The target is an outer membrane protein beta-barrel domain from Polyangiaceae, in a sequence that may be only one domain of the full protein. Proteins of this family fold as a closed barrel of strands.

Target sequence: MTPAPTGATPAGQTAAPPSAGPDAPIKVEPRYKGRTSRYITWDANIEGALGYSFEGDHHLSGFGRVRGGLLFVNEEDIQAPAFRAVGLTYEISEFTPATFGLQAEFLSLNSGAWIQAGAMIDIQPRPGFMLGAGLSLLGVEAQVRWSEGDGAFIAVYGKLRIPLGIIGVALRD

The site combines the faces of several strands, the loops between them and a short helical stretch near the end of the chain. It is largely greasy: the helical stretch offers I166, I167, V169 and A170, the strands offer L71, V73, F83, L107 and P163, and the loops add P81, L109 and L137. Polar and charged groups sit among these, notably R38, N110, S136, R172 and D173.

The binder is a 72-residue minibinder whose contacts come from two helices.

Starting design: RTARENVQENLAGARERHRDARAALREAEANGEADDDPAMYALLKFLDTAFGLEIPYYQGALKMVDILEARQ

In silico complex, binder last:
């Protein structure tokens, strides 16, 4: 008759507080007056635009674009909160099936005004930059791109911007 | 003025803009403008859609203000 392993029951330790519980997210907010807090959530954006491209001959142009990334909200002034977003973009136009980019956006909650800036490259490749600005869901965008055949060219657009992250908050009660 | 009050005012403006765009679209439909001037009709449908989306946009902004105030 062999006793079970004798060391198997040291009290201990099992004494690990084993599961300390699932407090994995220890949110230690800054304790300065307790007032400044950062809120981070997902963000998505769908855009459609129509305008003109000055690549070679002037012509009508349009694009559809999605952006996925993060939305950052800092509350440093309760009277003028603002959102910042950063994300990766995928764009389709009449002239290329794929343009990829990185875009940042600043949005004022008080006015609903926003600005965007980004860099992009399509599969041809044509690298480029964009700047956008508007109010609420409507705005304008200017792009500059470098085409191998034509050098630099500009395009300008009117666009509809649908910020799905913010709208999704409204739709989830 | 607070951010909440500003967003509430913007939401009220969005509701008014959408109401006006919807009324213009319905008048164009009643007058047969979808056939008579398809470009104008397409513009009216676009504006109705765009201003309609402003409402949940500002509703979402208002809820985000609620979240920020709760984190103070």
């Amino acid at each position: 008759m062999t006793p079970a392993p004798t060391g198997a029951t040291p009290a201990g330790q099992t004494a690990a507080p084993p599961s300390a519980g699932p407090d994995a997210p220890i949110k230690v907010e800054p304790r300065y007056k307790g007032r400044t807090s950062r809120y981070i959530t997902w963000d998505a954006n769908i855009e459609g635009a129509l305008g003109y491209s000055f690549e070679g001959d002037h012509h009508l142009s349009g694009f559809g674009r999605v952006r996925g990334g993060l939305l950052f909200v800092n509350e440093e002034d309760i009277q003028a909160p603002a959102f910042r977003a950063v994300g990766l973009t995928y764009e389709i136009s009449e002239f290329t099936p794929a343009t990829f980019g990185l875009q940042a956006e600043f949005l004022s909650l008080n006015s609903g005004a926003w600005i965007q800036a980004g860099a992009m490259i399509d599969i041809q490749p044509r690298p480029g930059f964009m700047l956008g600005a508007g109010l609420s869901l409507l705005g304008v965008e200017a792009q500059v791109r470098w085409s191998e055949g034509d050098g630099a060219f500009i395009a300008v657009y009117g666009k509809l911007r649908i910020p799905l992250g913010i709208i999704g908050v409204a739709l989830r009660d | 003025r607070t951010a909440r009050e500003n967003v509430q005012e913007n939401l009220a403006g969005a509701r008014e803009r959408h109401r006006d765009a919807r009324a213009a679209l319905r008048e164009a439909e009643a007058n047969g403008e979808a056939d008579d001037d398809p470009a104008m009709y397409a513009l009216l449908k676009f504006l109705d859609t765009a201003f309609g989306l402003e409402i949940p946009y500002y509703q979402g902004a208002l809820k985000m203000v609620d979240i920020l105030e709760a984190r103070q």

In the starting model, the binder's helix 1 meets the target's P81, L109 and N110 through A3, V7, N6 and N10. Helix 2 covers more ground, with Y57 among L107, L137, P163 and I166, M64 near Y39, F83 and V169, and K63 at the end of the target chain. Every structure here is modelled and every verdict on binding is calculated from such models; nothing has been measured. Each variant is compared with the template, meaning the best design so far, which at first is the starting design.

The first variant carries Y57F and Q72R, both toward the end of the binder. The two together are predicted to be harmless, with no real change, and the template stays. F57 keeps the tyrosine's packing on the target's L107, L137, P163 and I166 but loses S136. R72 gains a salt bridge with the target's E75, where Q72 makes only slight contact, while the binder's K63 loses its salt bridge with D173. One charge pair appears as another goes, which may be why little changes overall.

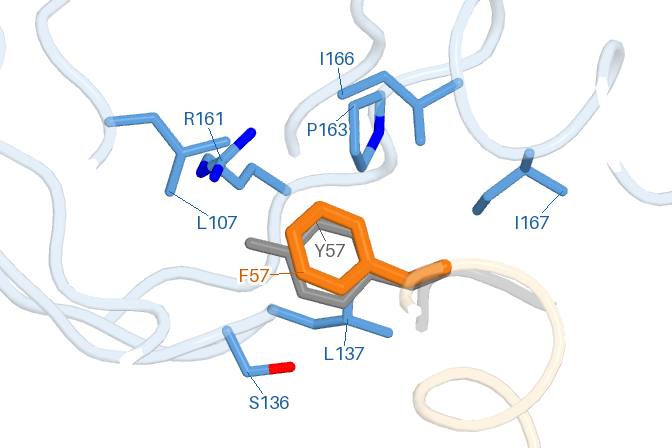
Y57F on the binder, old side chain gray and new one orange, with the target's L107, L137, P163 and I166 among the residues in blue. Only one of the repeated predictions is pictured each time, with dashes for its possible hydrogen bonds; the text follows the consensus of the predictions, so the two can differ.

The next variant is Q72V, at the last residue of the binder. The modelled interface is essentially unchanged, and the template stays. Q72 only grazes the target's E75 and I78, and V72 has no placement reliable enough to read contacts from. A side chain with so little contact probably has little to lose.

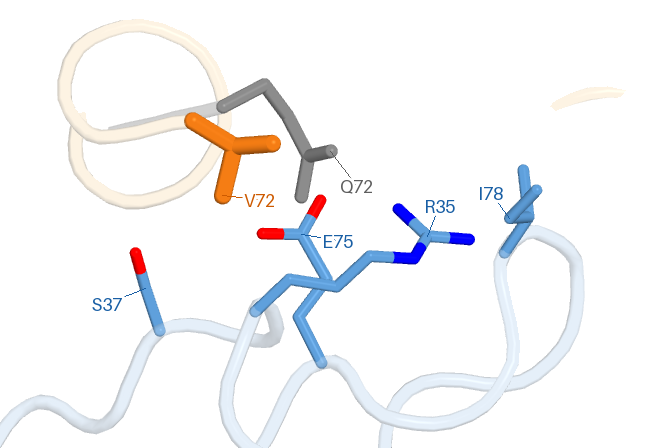
Q72V at the end of the binder, near the target's R35, S37, E75 and I78.

V65E follows, in the middle of helix 2. It brings a plain predicted loss, and the template stays. V65 lies at the edge of the target's L109, touching it lightly, and the model gives no trustworthy position for E65. The likely problem is a negative charge placed beside a greasy leucine with no positive partner evident.

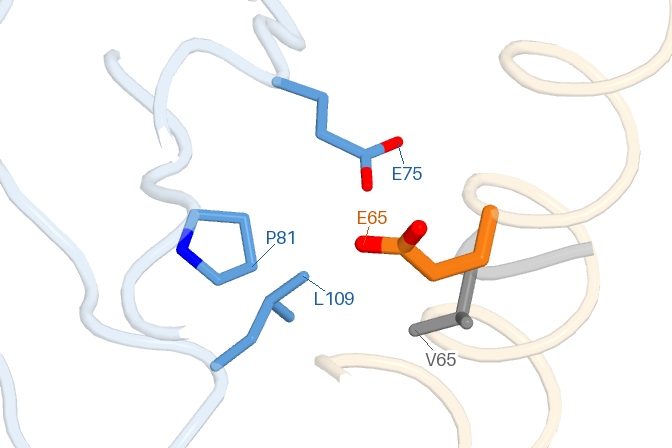
V65E on helix 2, with the target's E75, P81 and L109.

A61Q is also on helix 2, one turn before V65. The modelled interface improves by a large margin, and this variant becomes the template. A61 makes only light contact with the target's L109 and I166, whereas Q61 packs on F83 and L109. The gain comes even though N10 loses its hydrogen bond to the backbone of N110, L53 its packing on L137 and K63 its salt bridge with D173. The longer side chain probably fills space that alanine leaves open.

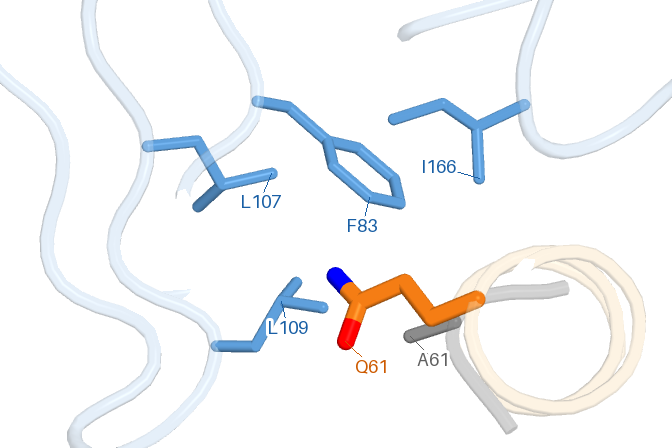
A61Q on helix 2, with the target's F83, L107, L109 and I166.

Q61L changes that same residue. The modelled interface deteriorates, plainly though not drastically, and Q61 is kept. L61 still packs on the target's L109 and picks up I166, but it loses F83. Leucine is not much smaller than glutamine, so the missing polar end may be part of what costs it.

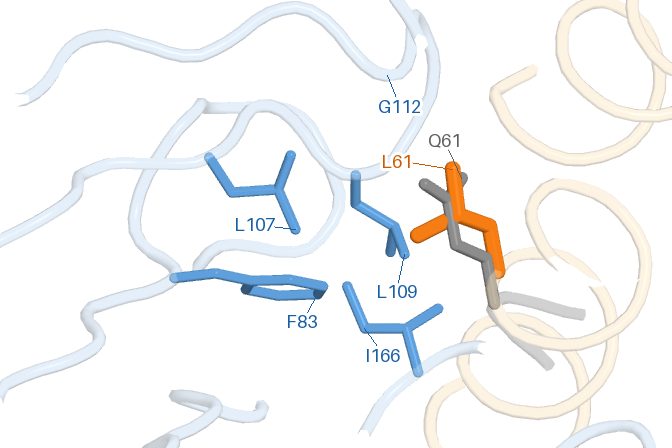
Q61L on helix 2, with the target's F83, L107, L109, G112 and I166.

On helix 1, the variant is N6L. It is predicted to be harmless, about level with the template, which stays. N6 packs on the target's N110 and hydrogen-bonds to it; L6 gives up that bond, keeps the packing and adds P81. A polar contact seems to be traded for a greasy one of similar worth.

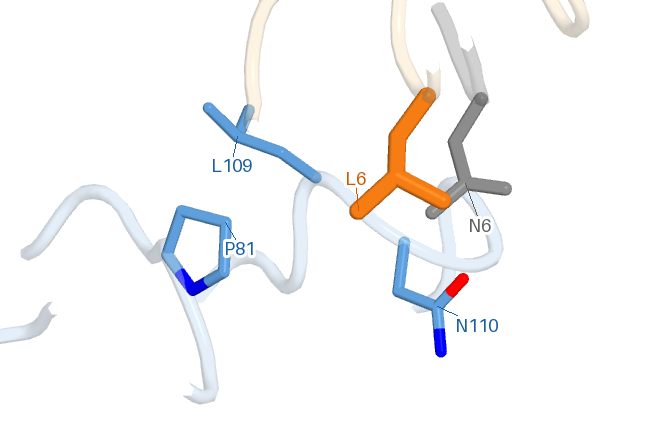
N6L on helix 1, with the target's P81, L109 and N110.

G60E puts a long, charged side chain at a glycine of helix 2. The predicted loss is large, and the template stays. G60 sits close to the target's I166, V169 and A170 with only slight contact, and with E60 the model no longer settles on a reliable complex. Glycine has no side chain, so the likely trouble is bulk and charge pushed against a greasy helical surface.

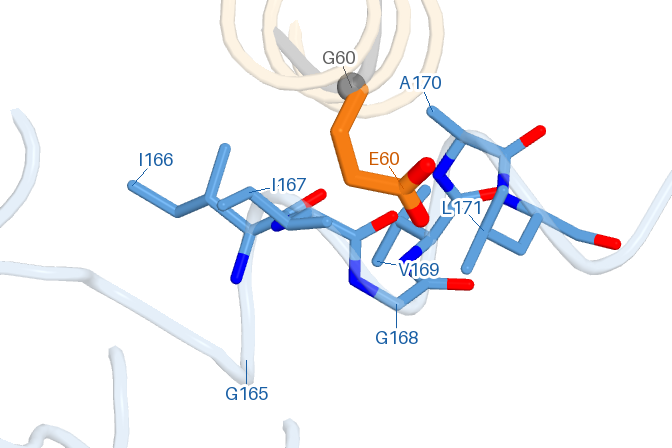
G60E, laid onto the template's pose, with the target's I166, I167, V169 and A170 among the residues drawn.

Y57I and G60A come together, again on helix 2. This pair is predicted to be strongly harmful, and the template stays. In the template, Y57 packs on the target's S136, L137, P163, I166 and I167, while G60 lies lightly against I166, V169 and A170. Neither new side chain has a dependable placement. Isoleucine lacks tyrosine's ring and even alanine adds bulk at 60, but the variant cannot say which matters more.

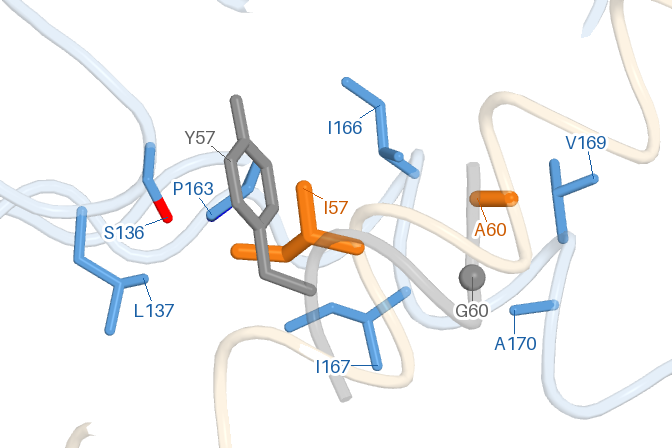
Y57I and G60A on helix 2, with the target's S136, L137, P163, I166, I167, V169 and A170.

The next pair is Y57E with Q61A. It brings a large predicted loss, and the template stays. E57 forms a hydrogen bond to the target's S136 and a salt bridge with R161, and still packs on P163, but the contacts with L137, I166 and I167 are gone. A61 keeps L109 and loses F83, while N10 regains its hydrogen bond to the backbone of N110. The new polar contacts apparently do not repay the lost packing, though the two substitutions cannot be separated here.

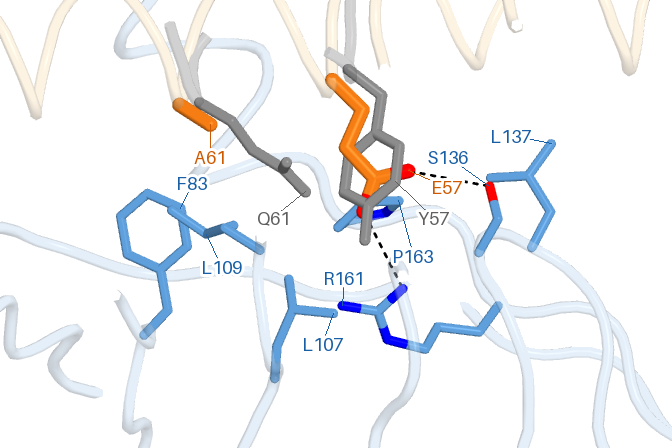
Y57E and Q61A on helix 2, with the target's F83, L109, S136, L137, R161 and P163 among the residues drawn.

Q61A returns alongside L43F, a substitution near the start of helix 2. Again the modelled interface deteriorates greatly, and the template stays. Residue 43 has no steady contact with the target as leucine or as phenylalanine. A61 loses F83 and only grazes L109 and I166, and N10 again bonds to the backbone of N110. Losing the larger side chain at 61 is the likelier cause, since it reverses the earlier A61Q, but L43F is not cleared.

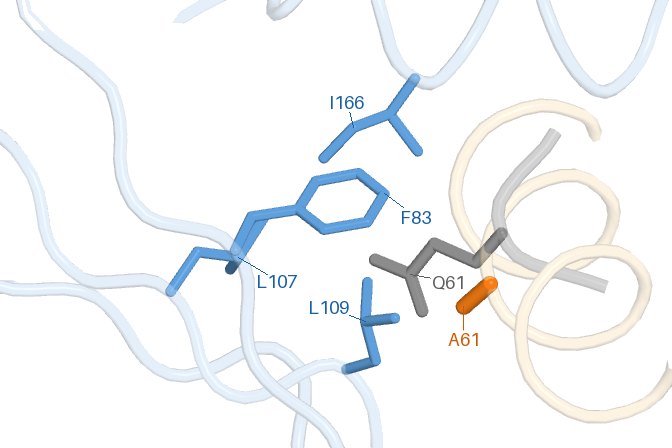
Q61A on helix 2, with the target's F83, L107, L109 and I166.

P56F and R71I sit at opposite ends of the contacting stretch of helix 2. Together they are predicted to be severely harmful, and the template stays. P56 packs on the target's I167, and R71 lies loosely near R35, S37, R38 and Y39. No reliable pose exists for the variant, so its contacts cannot explain the loss. Phenylalanine's bulk and the removal of arginine's charge are both possible causes.

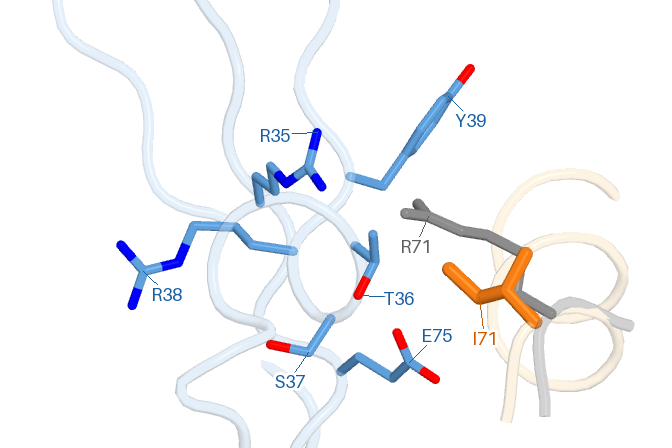
R71I, laid onto the template's pose, with the target's R35, S37, R38, Y39 and E75 among the residues drawn.

N6L comes back, this time with L68G near the end of helix 2. The pair gives a plain predicted gain and becomes the template. L6 again exchanges its hydrogen bond with N110 for packing on P81 and N110. At 68, the leucine's packing on the target's Y39, V73 and E75 disappears, and the backbone of G68 hydrogen-bonds to S37. V65 now packs on F83, and Q72 on S37. Since N6L alone changes little, the gain seems to need L68G, perhaps because losing the side chain allows a closer fit; whether L68G would suffice alone is untested.

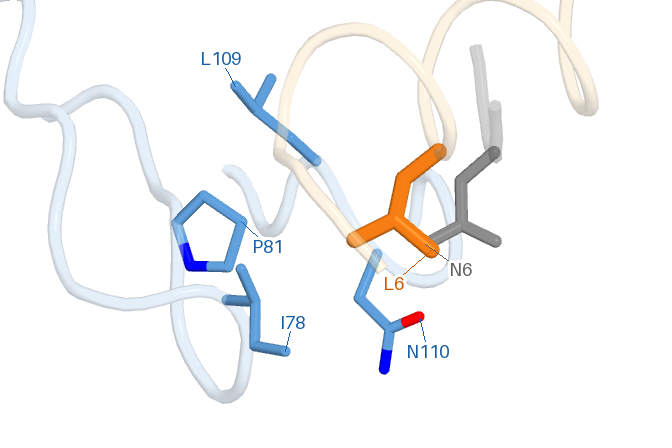
N6L on helix 1, with the target's I78, P81, L109 and N110.

Q61N shortens the side chain at 61 while keeping its amide. It is predicted to be very harmful, and the template stays. Q61 packs on the target's F83 here, and N61 has no trustworthy placement. Asparagine is just as polar as glutamine, so reach is probably what it lacks.

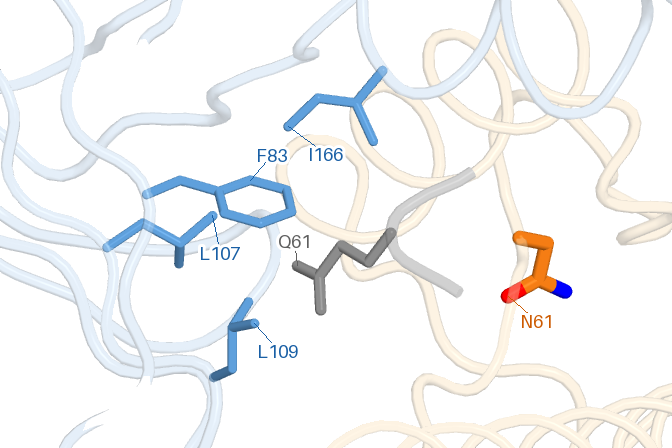
Q61N, laid onto the template's pose, with the target's F83, L107, L109 and I166.

Y57N and I67E are both on helix 2. The modelled interface improves plainly, and the pair becomes the template. On paper Y57 loses a good deal: its packing on the target's S136, L137, I166 and I167 and its hydrogen bond to R161 all go, leaving N57 on P163 alone. E67 stays packed on Y39 as I67 was, and Q61 gains I166. These contacts do not account for the gain, and the credit cannot be divided between the two substitutions.

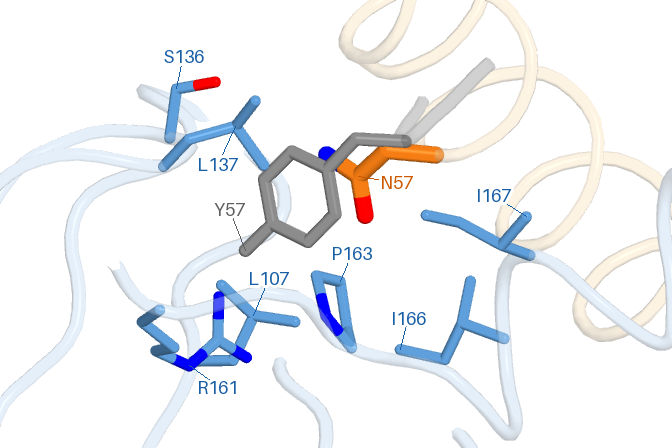
Y57N on helix 2, with the target's S136, L137, R161, P163, I166 and I167 among the residues drawn.

R26E and E29M lie toward the end of helix 1. They are predicted to be harmless, with no meaningful change, and the template stays. Neither position has steady contact with the target before or after, although A3, elsewhere on the helix, now packs on E75. Side chains this far from the target have little direct way to affect binding.

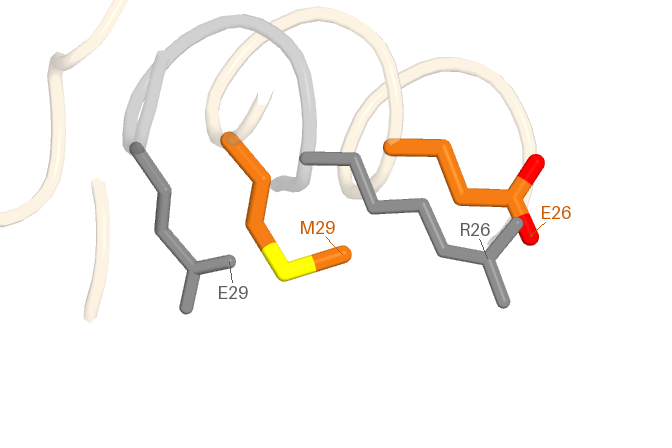
R26E and E29M on helix 1, where no target residue is close enough to be drawn.

L6Q and K63I touch both helices. A plain predicted loss follows, and the template stays. Q6 keeps N110 but drops the target's P81. K63 packs on V169 and A170 and hydrogen-bonds to the backbone of A170 and R172; I63 keeps V169, touches D173 and has no such bonds. Isoleucine's side chain cannot hydrogen-bond, which makes K63I a reasonable suspect, but the two changes are not separated.

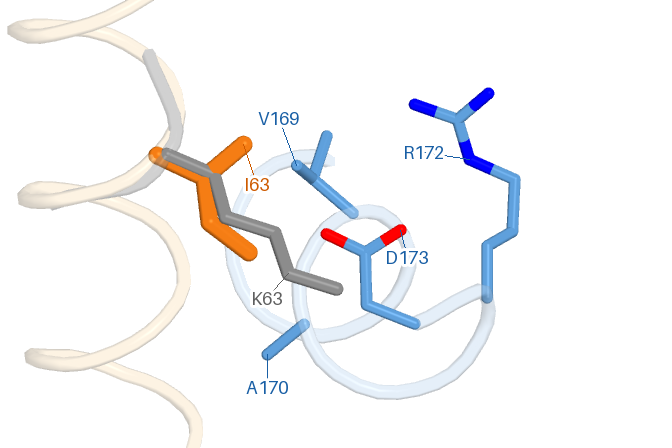
K63I on helix 2, with the target's V169, A170, R172 and D173.

P56I is at the proline beside the target's helical stretch. The prediction barely moves, and the template stays. I56 keeps the packing on I167 and adds L171. One greasy side chain of moderate size seems to serve about as well as the other.

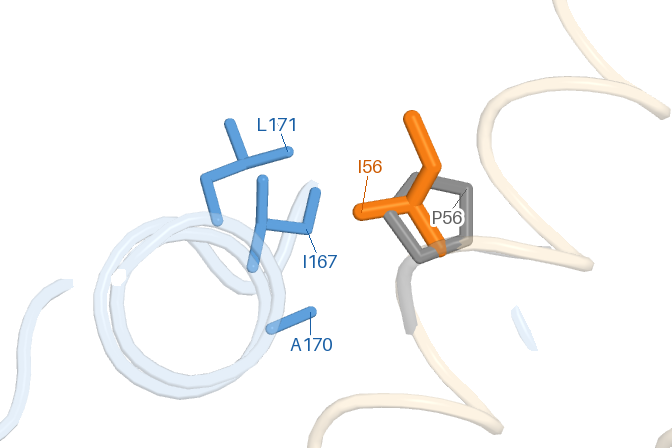
P56I on helix 2, with the target's I167, A170 and L171.

A14S is in the middle of helix 1. It too is predicted to be neutral, and the template stays. Residue 14 has no steady contact with the target as alanine or as serine, so a small polar group there has nothing on the target to meet.

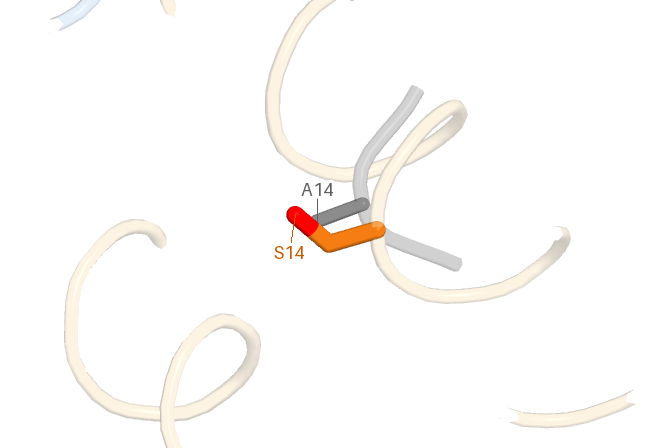
A14S on helix 1, where no target residue is close enough to be drawn.

The best design overall is therefore the variant that brought in Y57N and I67E, which also carries A61Q, N6L and L68G. It is a large predicted improvement on the starting design, and its interface is modelled with confidence.

Final design: RTARELVQENLAGARERHRDARAALREAEANGEADDDPAMYALLKFLDTAFGLEIPNYQGQLKMVDEGEARQ

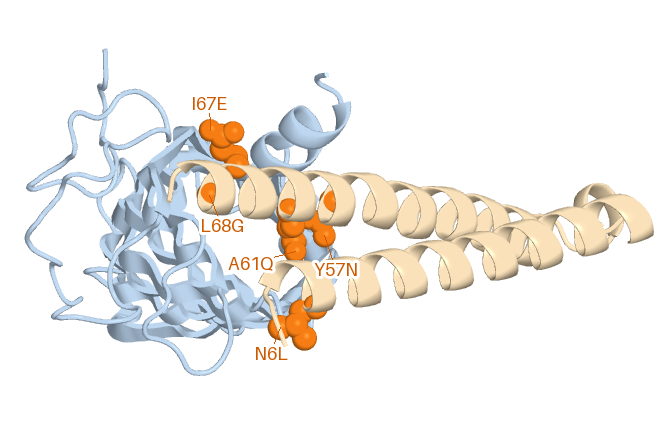
The whole final complex, target pale blue and binder pale orange, with the side chains that differ from the starting design as orange spheres.

What the predictions favor against this target is a second helix that lies close over the greasy surface, with a few polar side chains at chosen points. Position 61 is the clearest lesson. It wants glutamine, long enough to pack on the target's F83 and L109 and polar at its end; leucine is worse, asparagine much worse, and alanine falls well short. Position 60, against I166, V169 and A170, is best left as glycine: glutamate is strongly disfavored, and alanine appears only in a poor pair. Position 65 favors a small greasy side chain near L109 and F83, not a negative charge.

K63 is worth keeping for its hydrogen bonds to the backbone of A170 and R172, though the evidence against isoleucine comes from a pair. At 56, proline and isoleucine both suit I167, while phenylalanine is doubtful, having been seen only beside R71I. Position 57 resists a simple rule: phenylalanine matches tyrosine, asparagine belongs to a favorable pair, and isoleucine and glutamate belong to poor ones. More contact there is not reliably better. Glycine at 68 and glutamate at 67 likewise come with partners, so they are best kept in their present combination.

On helix 1, position 6 accepts asparagine or leucine beside P81 and N110. Changes at 14, 26 and 29, away from the target, are predicted to do little, and so are those at 72, on the edge of the interface. The main things to avoid are bulk or negative charge where helix 2 lies close to the target's greasy helical stretch, and any shortening of the side chain at 61.